# Designing a minibinder for a NUDIX hydrolase

The target is a NUDIX hydrolase from Micromonosporaceae.

Target sequence: MYRFCGGCGTEFVDQSWPRLCASCGQYTFRGPKPLVKAVVPVARGRLMVARRDIEPRRGGLELPGGYIELGETWQEAMVRELREETGLVFGAGQVALHSVRSVGEFVTVFGLLPEIVELPTQRTEEASEFLALDGAVEMAFPSHHELVAEYFATGS

Starting binder: MNKALIAVEELAEKIKDPKIKSQLYSVKSMLQYLLEEEPEDKEGIVQAVEMQMDVVDTIDTNDPDILQAIEKAKRQLRILRKENTDI

Co-folded model of the target and the binder:
Amino acid sequence: MYRFCGGCGTEFVDQSWPRLCASCGQYTFRGPKPLVKAVVPVARGRLMVARRDIEPRRGGLELPGGYIELGETWQEAMVRELREETGLVFGAGQVALHSVRSVGEFVTVFGLLPEIVELPTQRTEEASEFLALDGAVEMAFPSHHELVAEYFATGS
Amino acid sequence: MNKALIAVEELAEKIKDPKIKSQLYSVKSMLQYLLEEEPEDKEGIVQAVEMQMDVVDTIDTNDPDILQAIEKAKRQLRILRKENTDI
């Protein structure tokens, strides 16, 4: 629930959407949250996942990713998140569309990256380790779990 | 969360423009409130923090230390946003 106007900081008196600030007249809108998640194949039919080192679900397995920010394409967001979370460096032109899914408040673009031979070995602020899965396992989030299960069932 | 506070404070200390500096310390205060009070509307306060951080886009500099501090602060706020979102 967005209690305060992002333009002037005045508390909203009305909880309807879009919200009009009584003080400065600025509207606040709400929409679904845009995410990217990376599908990074690893040699011998495996799939890279990361062990979360942030809340929620610290210690669970996830696909790397995050929010798409204003001013970037979803492919740019994908490579930025991969660089930040894993240290892997890709060009935005190397990202192919895998699938788009709507779950809860999110619209998530799953992007397919070129196959890698070796996993990253250095932990980052967001990931304590990286694993190459050779089959479906329990993932921290349902949408990641469903994607990983489908990946191994279909070979992509 | 603590890393976002540190990053914003470090950036604020490098900024000489008193208006921008004051806005960054206001952001730090909101982050400190999130950490200390665990309010029910965490998402709304994180959104306000993110919007007020737009002030860094007005900083016109080639100083590599300031540019690095901006990047670090933005990265830590992206992590904070993930920590306050149920994916």

All structures and binding outcomes here are computed rather than measured.

## Trial 1

Does replacing binder Arg78 with Gln and Lys82 with Asn compromise binding relative to the parent, the best design so far?

Prediction: Yes, it does. Both helix 4 replacements remove positive charge, but neither design has a reliable pose, so contacts cannot explain the result.

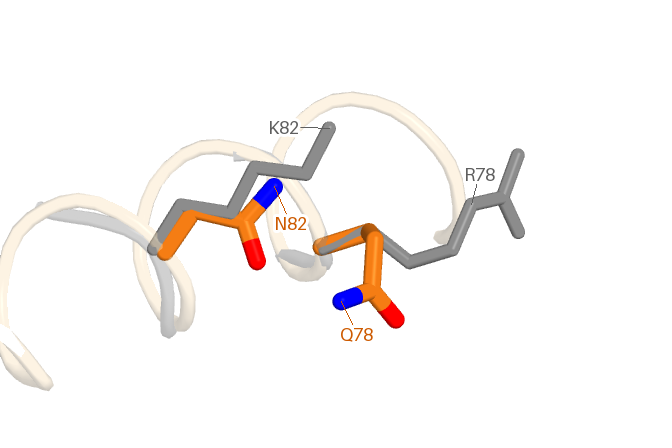
Arg78 to Gln and Lys82 to Asn, superposed, with old side chains gray and new ones orange; target residues, elsewhere blue, are too distant to draw. Here and below, any dashes link polar atoms that lie close in one sampled model; the description keeps to bonds found in a majority of the models.

## Trial 2

Are binder replacements Gln47 to Asn, Arg78 to Gly and Ile87 to Tyr likely to strengthen binding?

Prediction: No, they probably weaken it. Glycine may destabilize helix 4, but the pose remains too uncertain to assign blame.

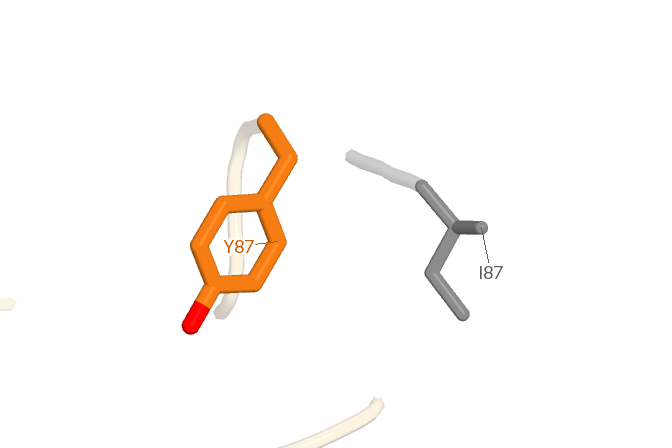
Ile87 to Tyr, superposed, with no target residue near enough to draw.

## Trial 3

What happens when the binder carries Ile79 to Leu and Glu83 to Asp?

Prediction: Binding probably deteriorates. These conservative helix 4 replacements leave the pose unresolved and offer no contacts to interpret.

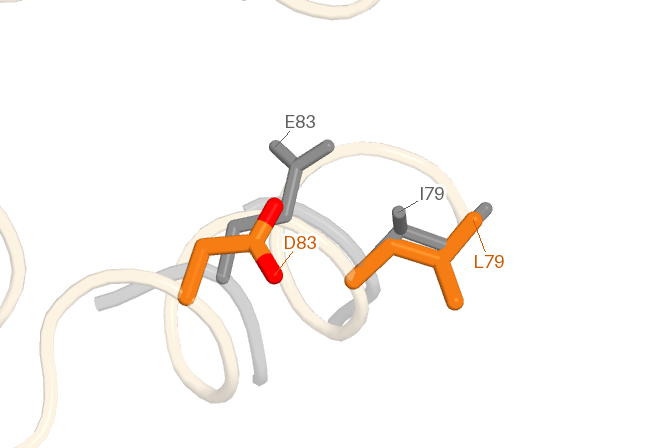
Ile79 to Leu and Glu83 to Asp, superposed, with no target residue nearby.

## Trial 4

Is the binder with Ile87 to Phe going to bind worse?

Prediction: No, better. A credible pose emerges, with the C-terminal Phe87 against target Leu35, Tyr67 and Phe141. Its ring plausibly anchors the tail in this hydrophobic patch. This variant becomes the parent.

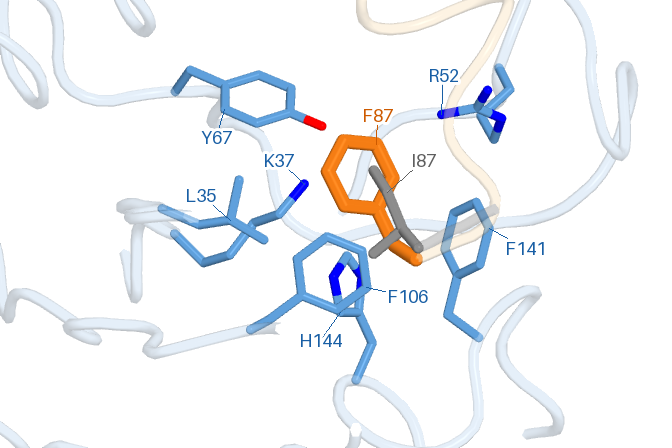
Ile87 to Phe near target Leu35, Tyr67 and Phe141.

## Trial 5

Do binder replacements Met30 to Leu and Glu83 to Lys compromise binding?

Prediction: No, they improve it. Position 30, in helix 2, makes no persistent contact either way, and position 83 still touches target Ile54. Binder Arg78 gains a salt bridge to target Glu69, while binder Arg75 and Arg81 each lose one. The cause is unclear, but both replacements carry forward.

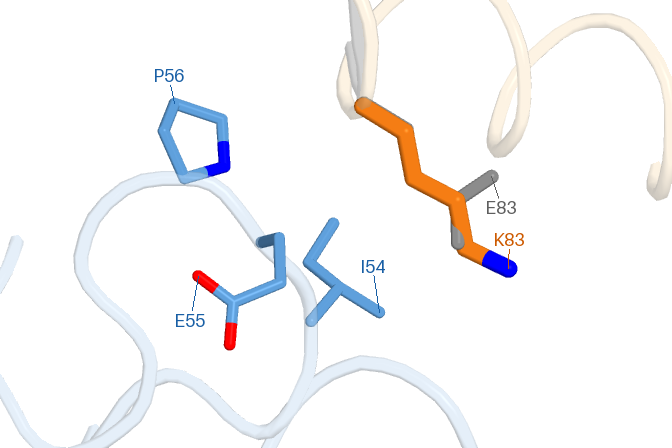
Glu83 to Lys near target Ile54, Glu55 and Pro56.

## Trial 6

Are binder replacements Gln47 to Glu, Met51 to Ala and Arg81 to Tyr likely to strengthen binding?

Prediction: No, they probably weaken it. Positions 47 and 81 still touch target Tyr2 and Tyr67, respectively, but the small Ala51 in helix 3 loses contact with target Gly6. The pose shifts, and binder Lys82 loses its hydrogen bond to the target's Gly65 backbone. Either loss could matter.

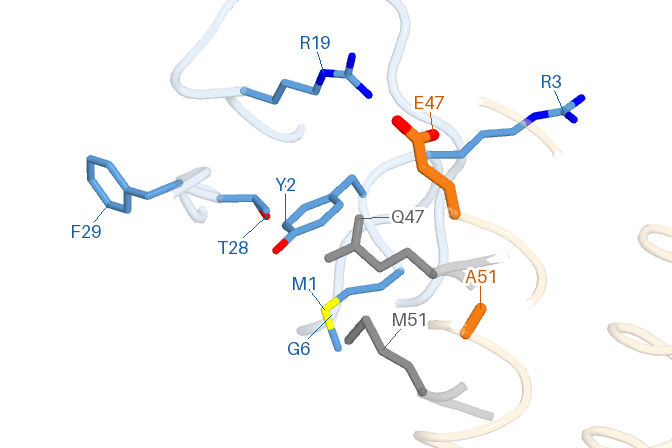
Gln47 to Glu and Met51 to Ala near target Tyr2 and Gly6.

## Trial 7

What happens when the binder carries Glu50 to Gln, Lys83 to Glu and Asn84 to Gln?

Prediction: Binding probably improves. Positions 50 and 84 make no lasting contact, and the restored Glu83 still rests on target Ile54. Binder Arg75 regains a salt bridge to target Glu125, which may help. All three enter the parent.

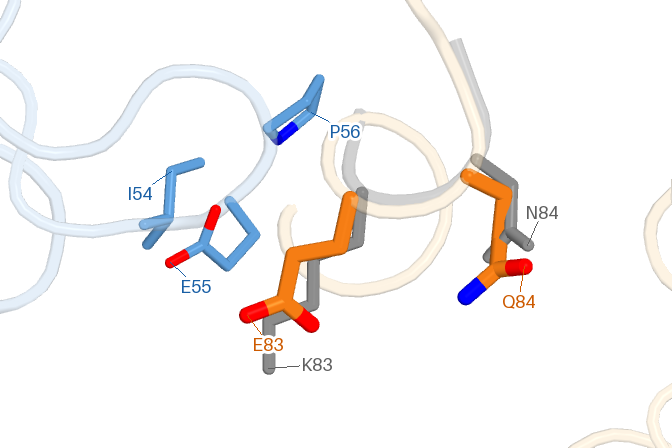
Lys83 to Glu and Asn84 to Gln near target Ile54 and Pro56.

## Trial 8

Is the binder with Lys82 to Leu going to bind worse?

Prediction: Yes, much worse. Lys82 forms salt bridges with target Glu81, Glu85 and Glu126 and a hydrogen bond to the Gly65 backbone. Leucine merely rests against target Tyr67. Although binder Arg78 swings toward these glutamates, the acidic pocket apparently needs the lysine's charge.

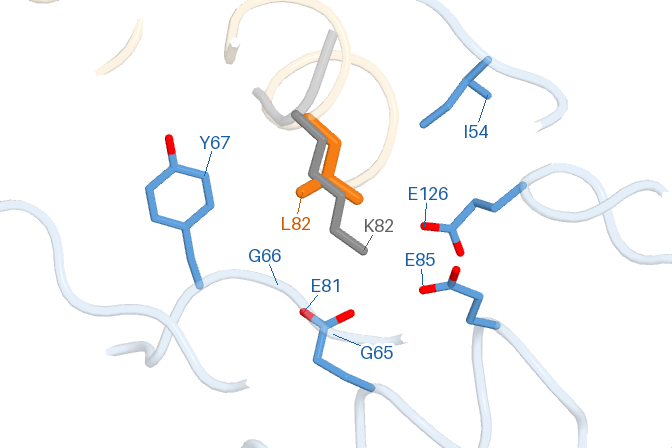
Lys82 to Leu among target Gly65, Tyr67, Glu81, Glu85 and Glu126.

## Trial 9

Do binder replacements Arg75 to Lys and Asp86 to Gly compromise binding?

Prediction: Yes, severely. Lys75 keeps the salt bridge to target Glu125 but loses arginine's packing against Glu84. Gly86 gives up a salt bridge to target Arg57 and only grazes Pro56. Binder Thr85 also leaves target Tyr67 and Phe106, suggesting a loosened tail, though either replacement could be responsible.

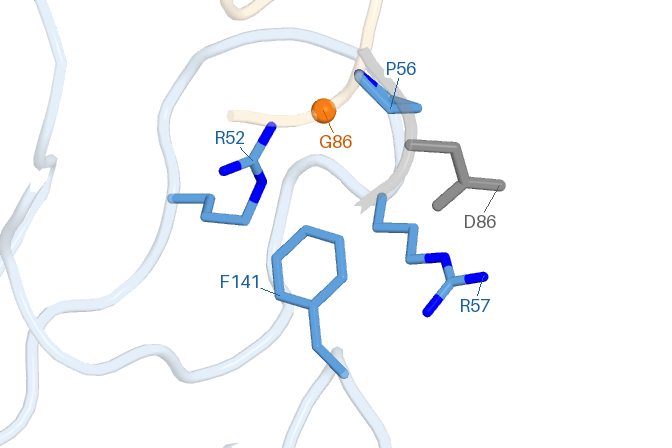
Asp86 to Gly near target Pro56 and Arg57.

## Trial 10

Are binder replacements Met51 to His and Ile79 to His likely to strengthen binding?

Prediction: No, they probably weaken it. His79 adds hydrogen bonds to target Glu125 and Glu126, which isoleucine only packs against. However, position 51 loses target Gly6, and binder Arg78 loses its bridge to target Glu69. These losses may outweigh the new bonds.

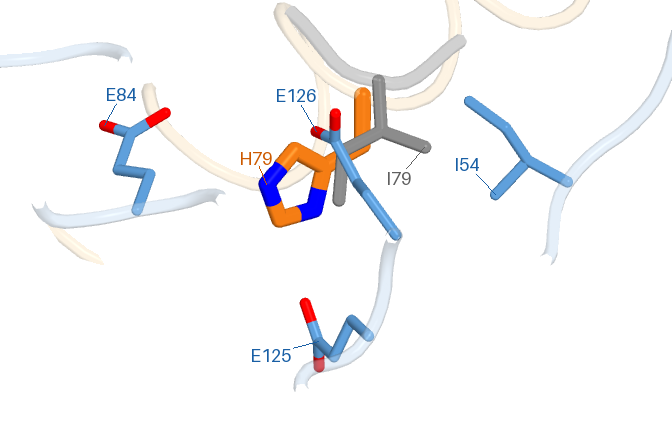
Ile79 to His near target Glu125 and Glu126.

## Trial 11

What happens when the binder carries Met1 to Pro and Met51 to His?

Prediction: Binding probably improves. Position 1 stays clear of the target, while His51 now hydrogen-bonds to the target's Gly6 backbone, where methionine only packed. Binder Glu38 gains a bridge to target Arg3, and binder Arg75 trades target Glu125 for Glu84. Both replacements carry forward. Since His51 appears in both trials, His79 is the likelier culprit in trial 10.

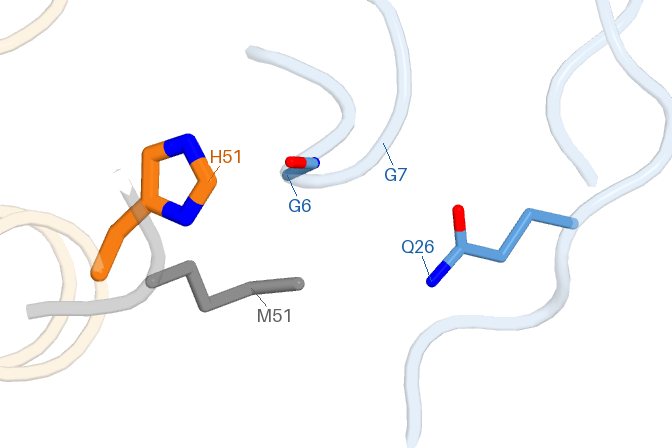
Met51 to His near target Gly6, Gly7 and Gln26.

## Trial 12

Is the binder with Lys3 to Tyr, Val46 to Glu and Gln76 to His going to bind worse?

Prediction: Yes, worse. Target Glu125 loses both a salt bridge from binder Lys3, in helix 1, and a hydrogen bond from Gln76. Binder Arg75 loses its bridges too. Glu46 pairs with target Lys33, where valine only brushed Tyr67, but that seems insufficient compensation.

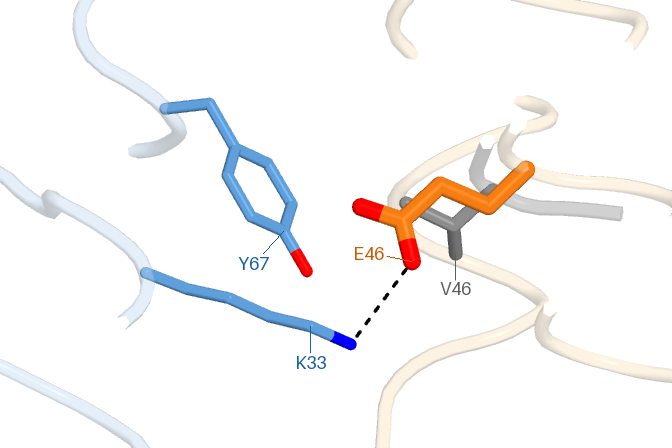
Val46 to Glu near target Lys33 and Tyr67.

## Trial 13

Do binder replacements Arg75 to Asn and Ile79 to Tyr compromise binding?

Prediction: Yes, greatly, and no reliable pose remains. In the parent, Arg75 bridges target Glu84 and Glu126, and Ile79 lies against Glu125 and Glu126. Short, neutral asparagine cannot form those bridges, and tyrosine may crowd the site.

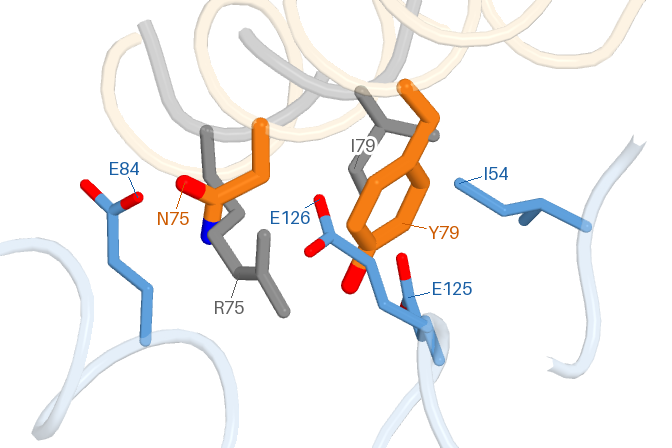
Arg75 to Asn and Ile79 to Tyr near target Glu84, Glu125 and Glu126.

## Trial 14

Are binder replacements His51 to Met, Asp86 to Pro and Phe87 to Ile likely to strengthen binding?

Prediction: No, they probably weaken it. Ile87 touches more target residues than phenylalanine does, including Tyr67 and Phe106, but leaves Phe141 to binder Pro86. The hydrogen bond to target Gly6 and the bridge to Arg57 both disappear. Broader packing apparently fails to offset these polar losses.

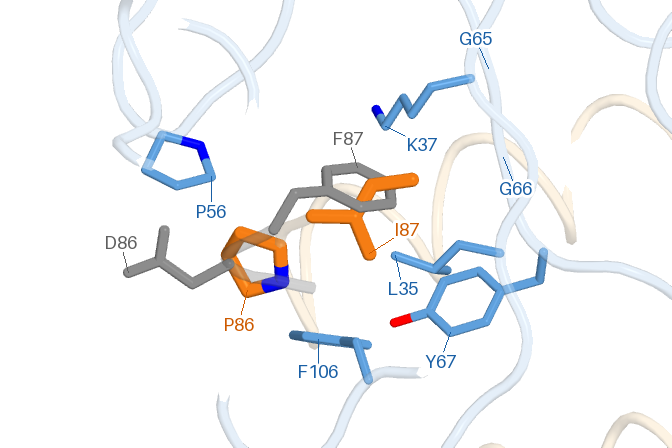
Asp86 to Pro and Phe87 to Ile near target Leu35, Pro56, Tyr67 and Phe106.

## Trial 15

What happens when the binder carries Lys3 to Tyr and Phe87 to Leu?

Prediction: Binding probably deteriorates. Tyr3 again forfeits the bridge to target Glu125. Leu87 keeps target Leu35 and reaches Phe106, but loses Lys37 and Phe141. An aromatic ring may fit better, though the two effects cannot be separated.

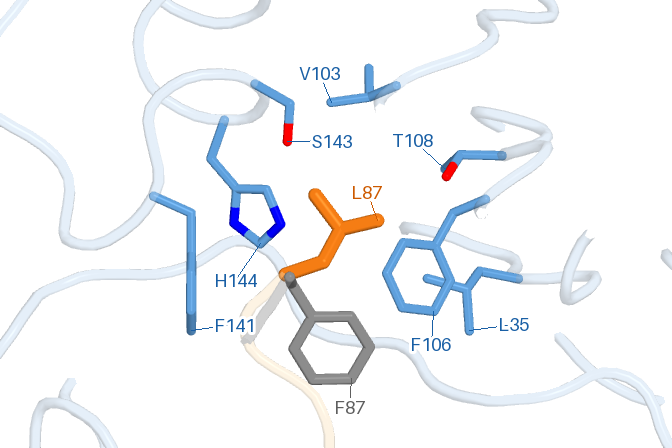
Phe87 to Leu near target Leu35, Phe106 and Phe141.

## Trial 16

Is the binder with Arg75 to Leu and Arg78 to Phe going to bind worse?

Prediction: Yes, far worse, with no dependable pose. Between them, the arginines bridge target Glu69, Glu84 and Glu126. Hydrophobic side chains presumably leave this acidic surface without partners.

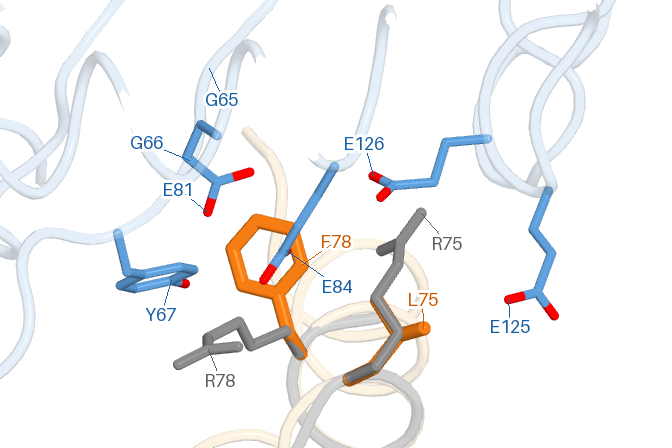
Arg75 to Leu and Arg78 to Phe, superposed, near target Glu81, Glu84 and Glu126.

## Trial 17

Do binder replacements Tyr33 to Phe, Gln47 to Arg and Phe87 to Asp compromise binding?

Prediction: Yes, markedly. Position 33 loses a glancing contact with target Arg3, and position 47 stays on Tyr2. Asp87 gains a bridge to target Lys37 but puts a charge among Leu35, Phe106 and Phe141, a plausible penalty. Binder Glu38 also loses its bridge to target Arg3.

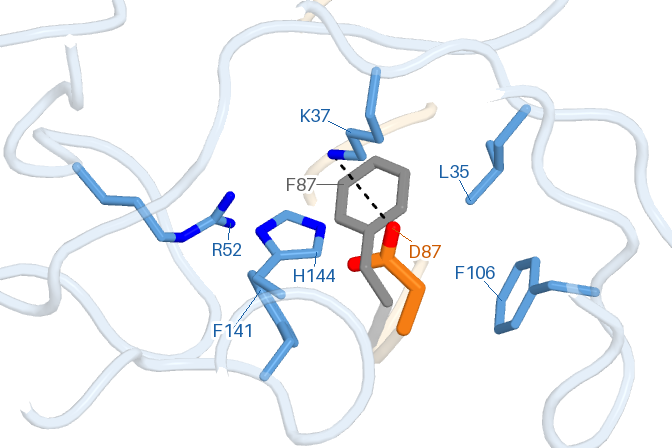
Phe87 to Asp near target Leu35, Lys37, Phe106 and Phe141.

## Trial 18

Are binder replacements Ile79 to Lys and Glu83 to Gly likely to strengthen binding?

Prediction: No, they probably weaken it greatly, and the pose becomes uncertain. Lysine might seem suited to target Glu125 and Glu126, but it replaces isoleucine's compact packing. Glycine removes the side chain touching target Ile54 and may fray helix 4. Either could explain the loss.

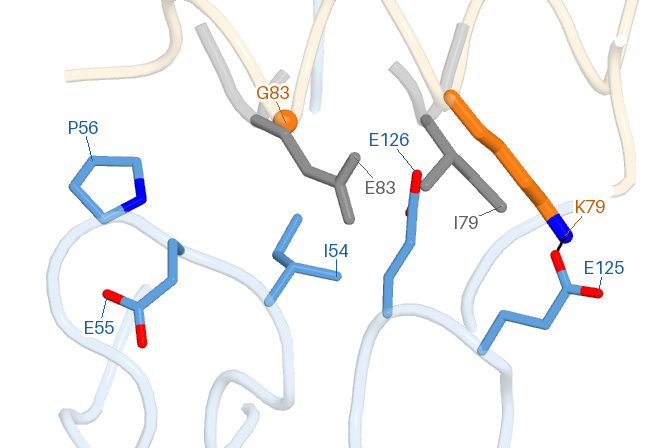
Ile79 to Lys and Glu83 to Gly near target Ile54, Glu125 and Glu126.

## What this target wants

The best design comes from trial 11 and is predicted to bind far better than the start. It carries Met1 to Pro, Met30 to Leu, Glu50 to Gln, Met51 to His, Asn84 to Gln and Ile87 to Phe.

Final binder: PNKALIAVEELAEKIKDPKIKSQLYSVKSLLQYLLEEEPEDKEGIVQAVQHQMDVVDTIDTNDPDILQAIEKAKRQLRILRKEQTDF

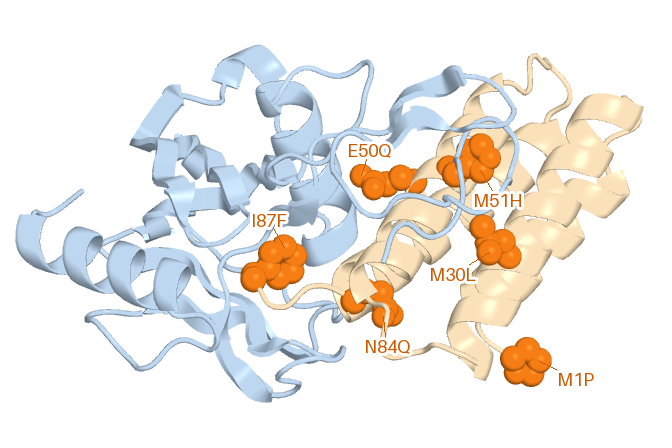
The final complex, with the target pale blue, the binder pale orange and side chains that differ from the start as orange spheres.

The predictions favor a positively charged face on helix 4. Binder Lys82 reaches target Glu81, Glu85 and Glu126, while binder Arg75, Arg78 and Arg81 engage target Glu69, Glu84 and Glu126. Compact, nonpolar Ile79 sits alongside them, and binder Lys3 and Gln76 give target Glu125 polar partners.

In the binder's tail, they favor aromatic Phe87 against target Leu35 and Phe141, and acidic Asp86 opposite target Arg57. Near the target's N-terminus, they favor a hydrogen-bonding histidine at binder position 51, with Leu30 against target Phe4. Only Lys82 and Phe87 have the support of single replacements.

The predictions argue against stripping charge from binder positions 75, 78 and 82, putting a charge at 87, or placing glycine at 78, 83 or 86.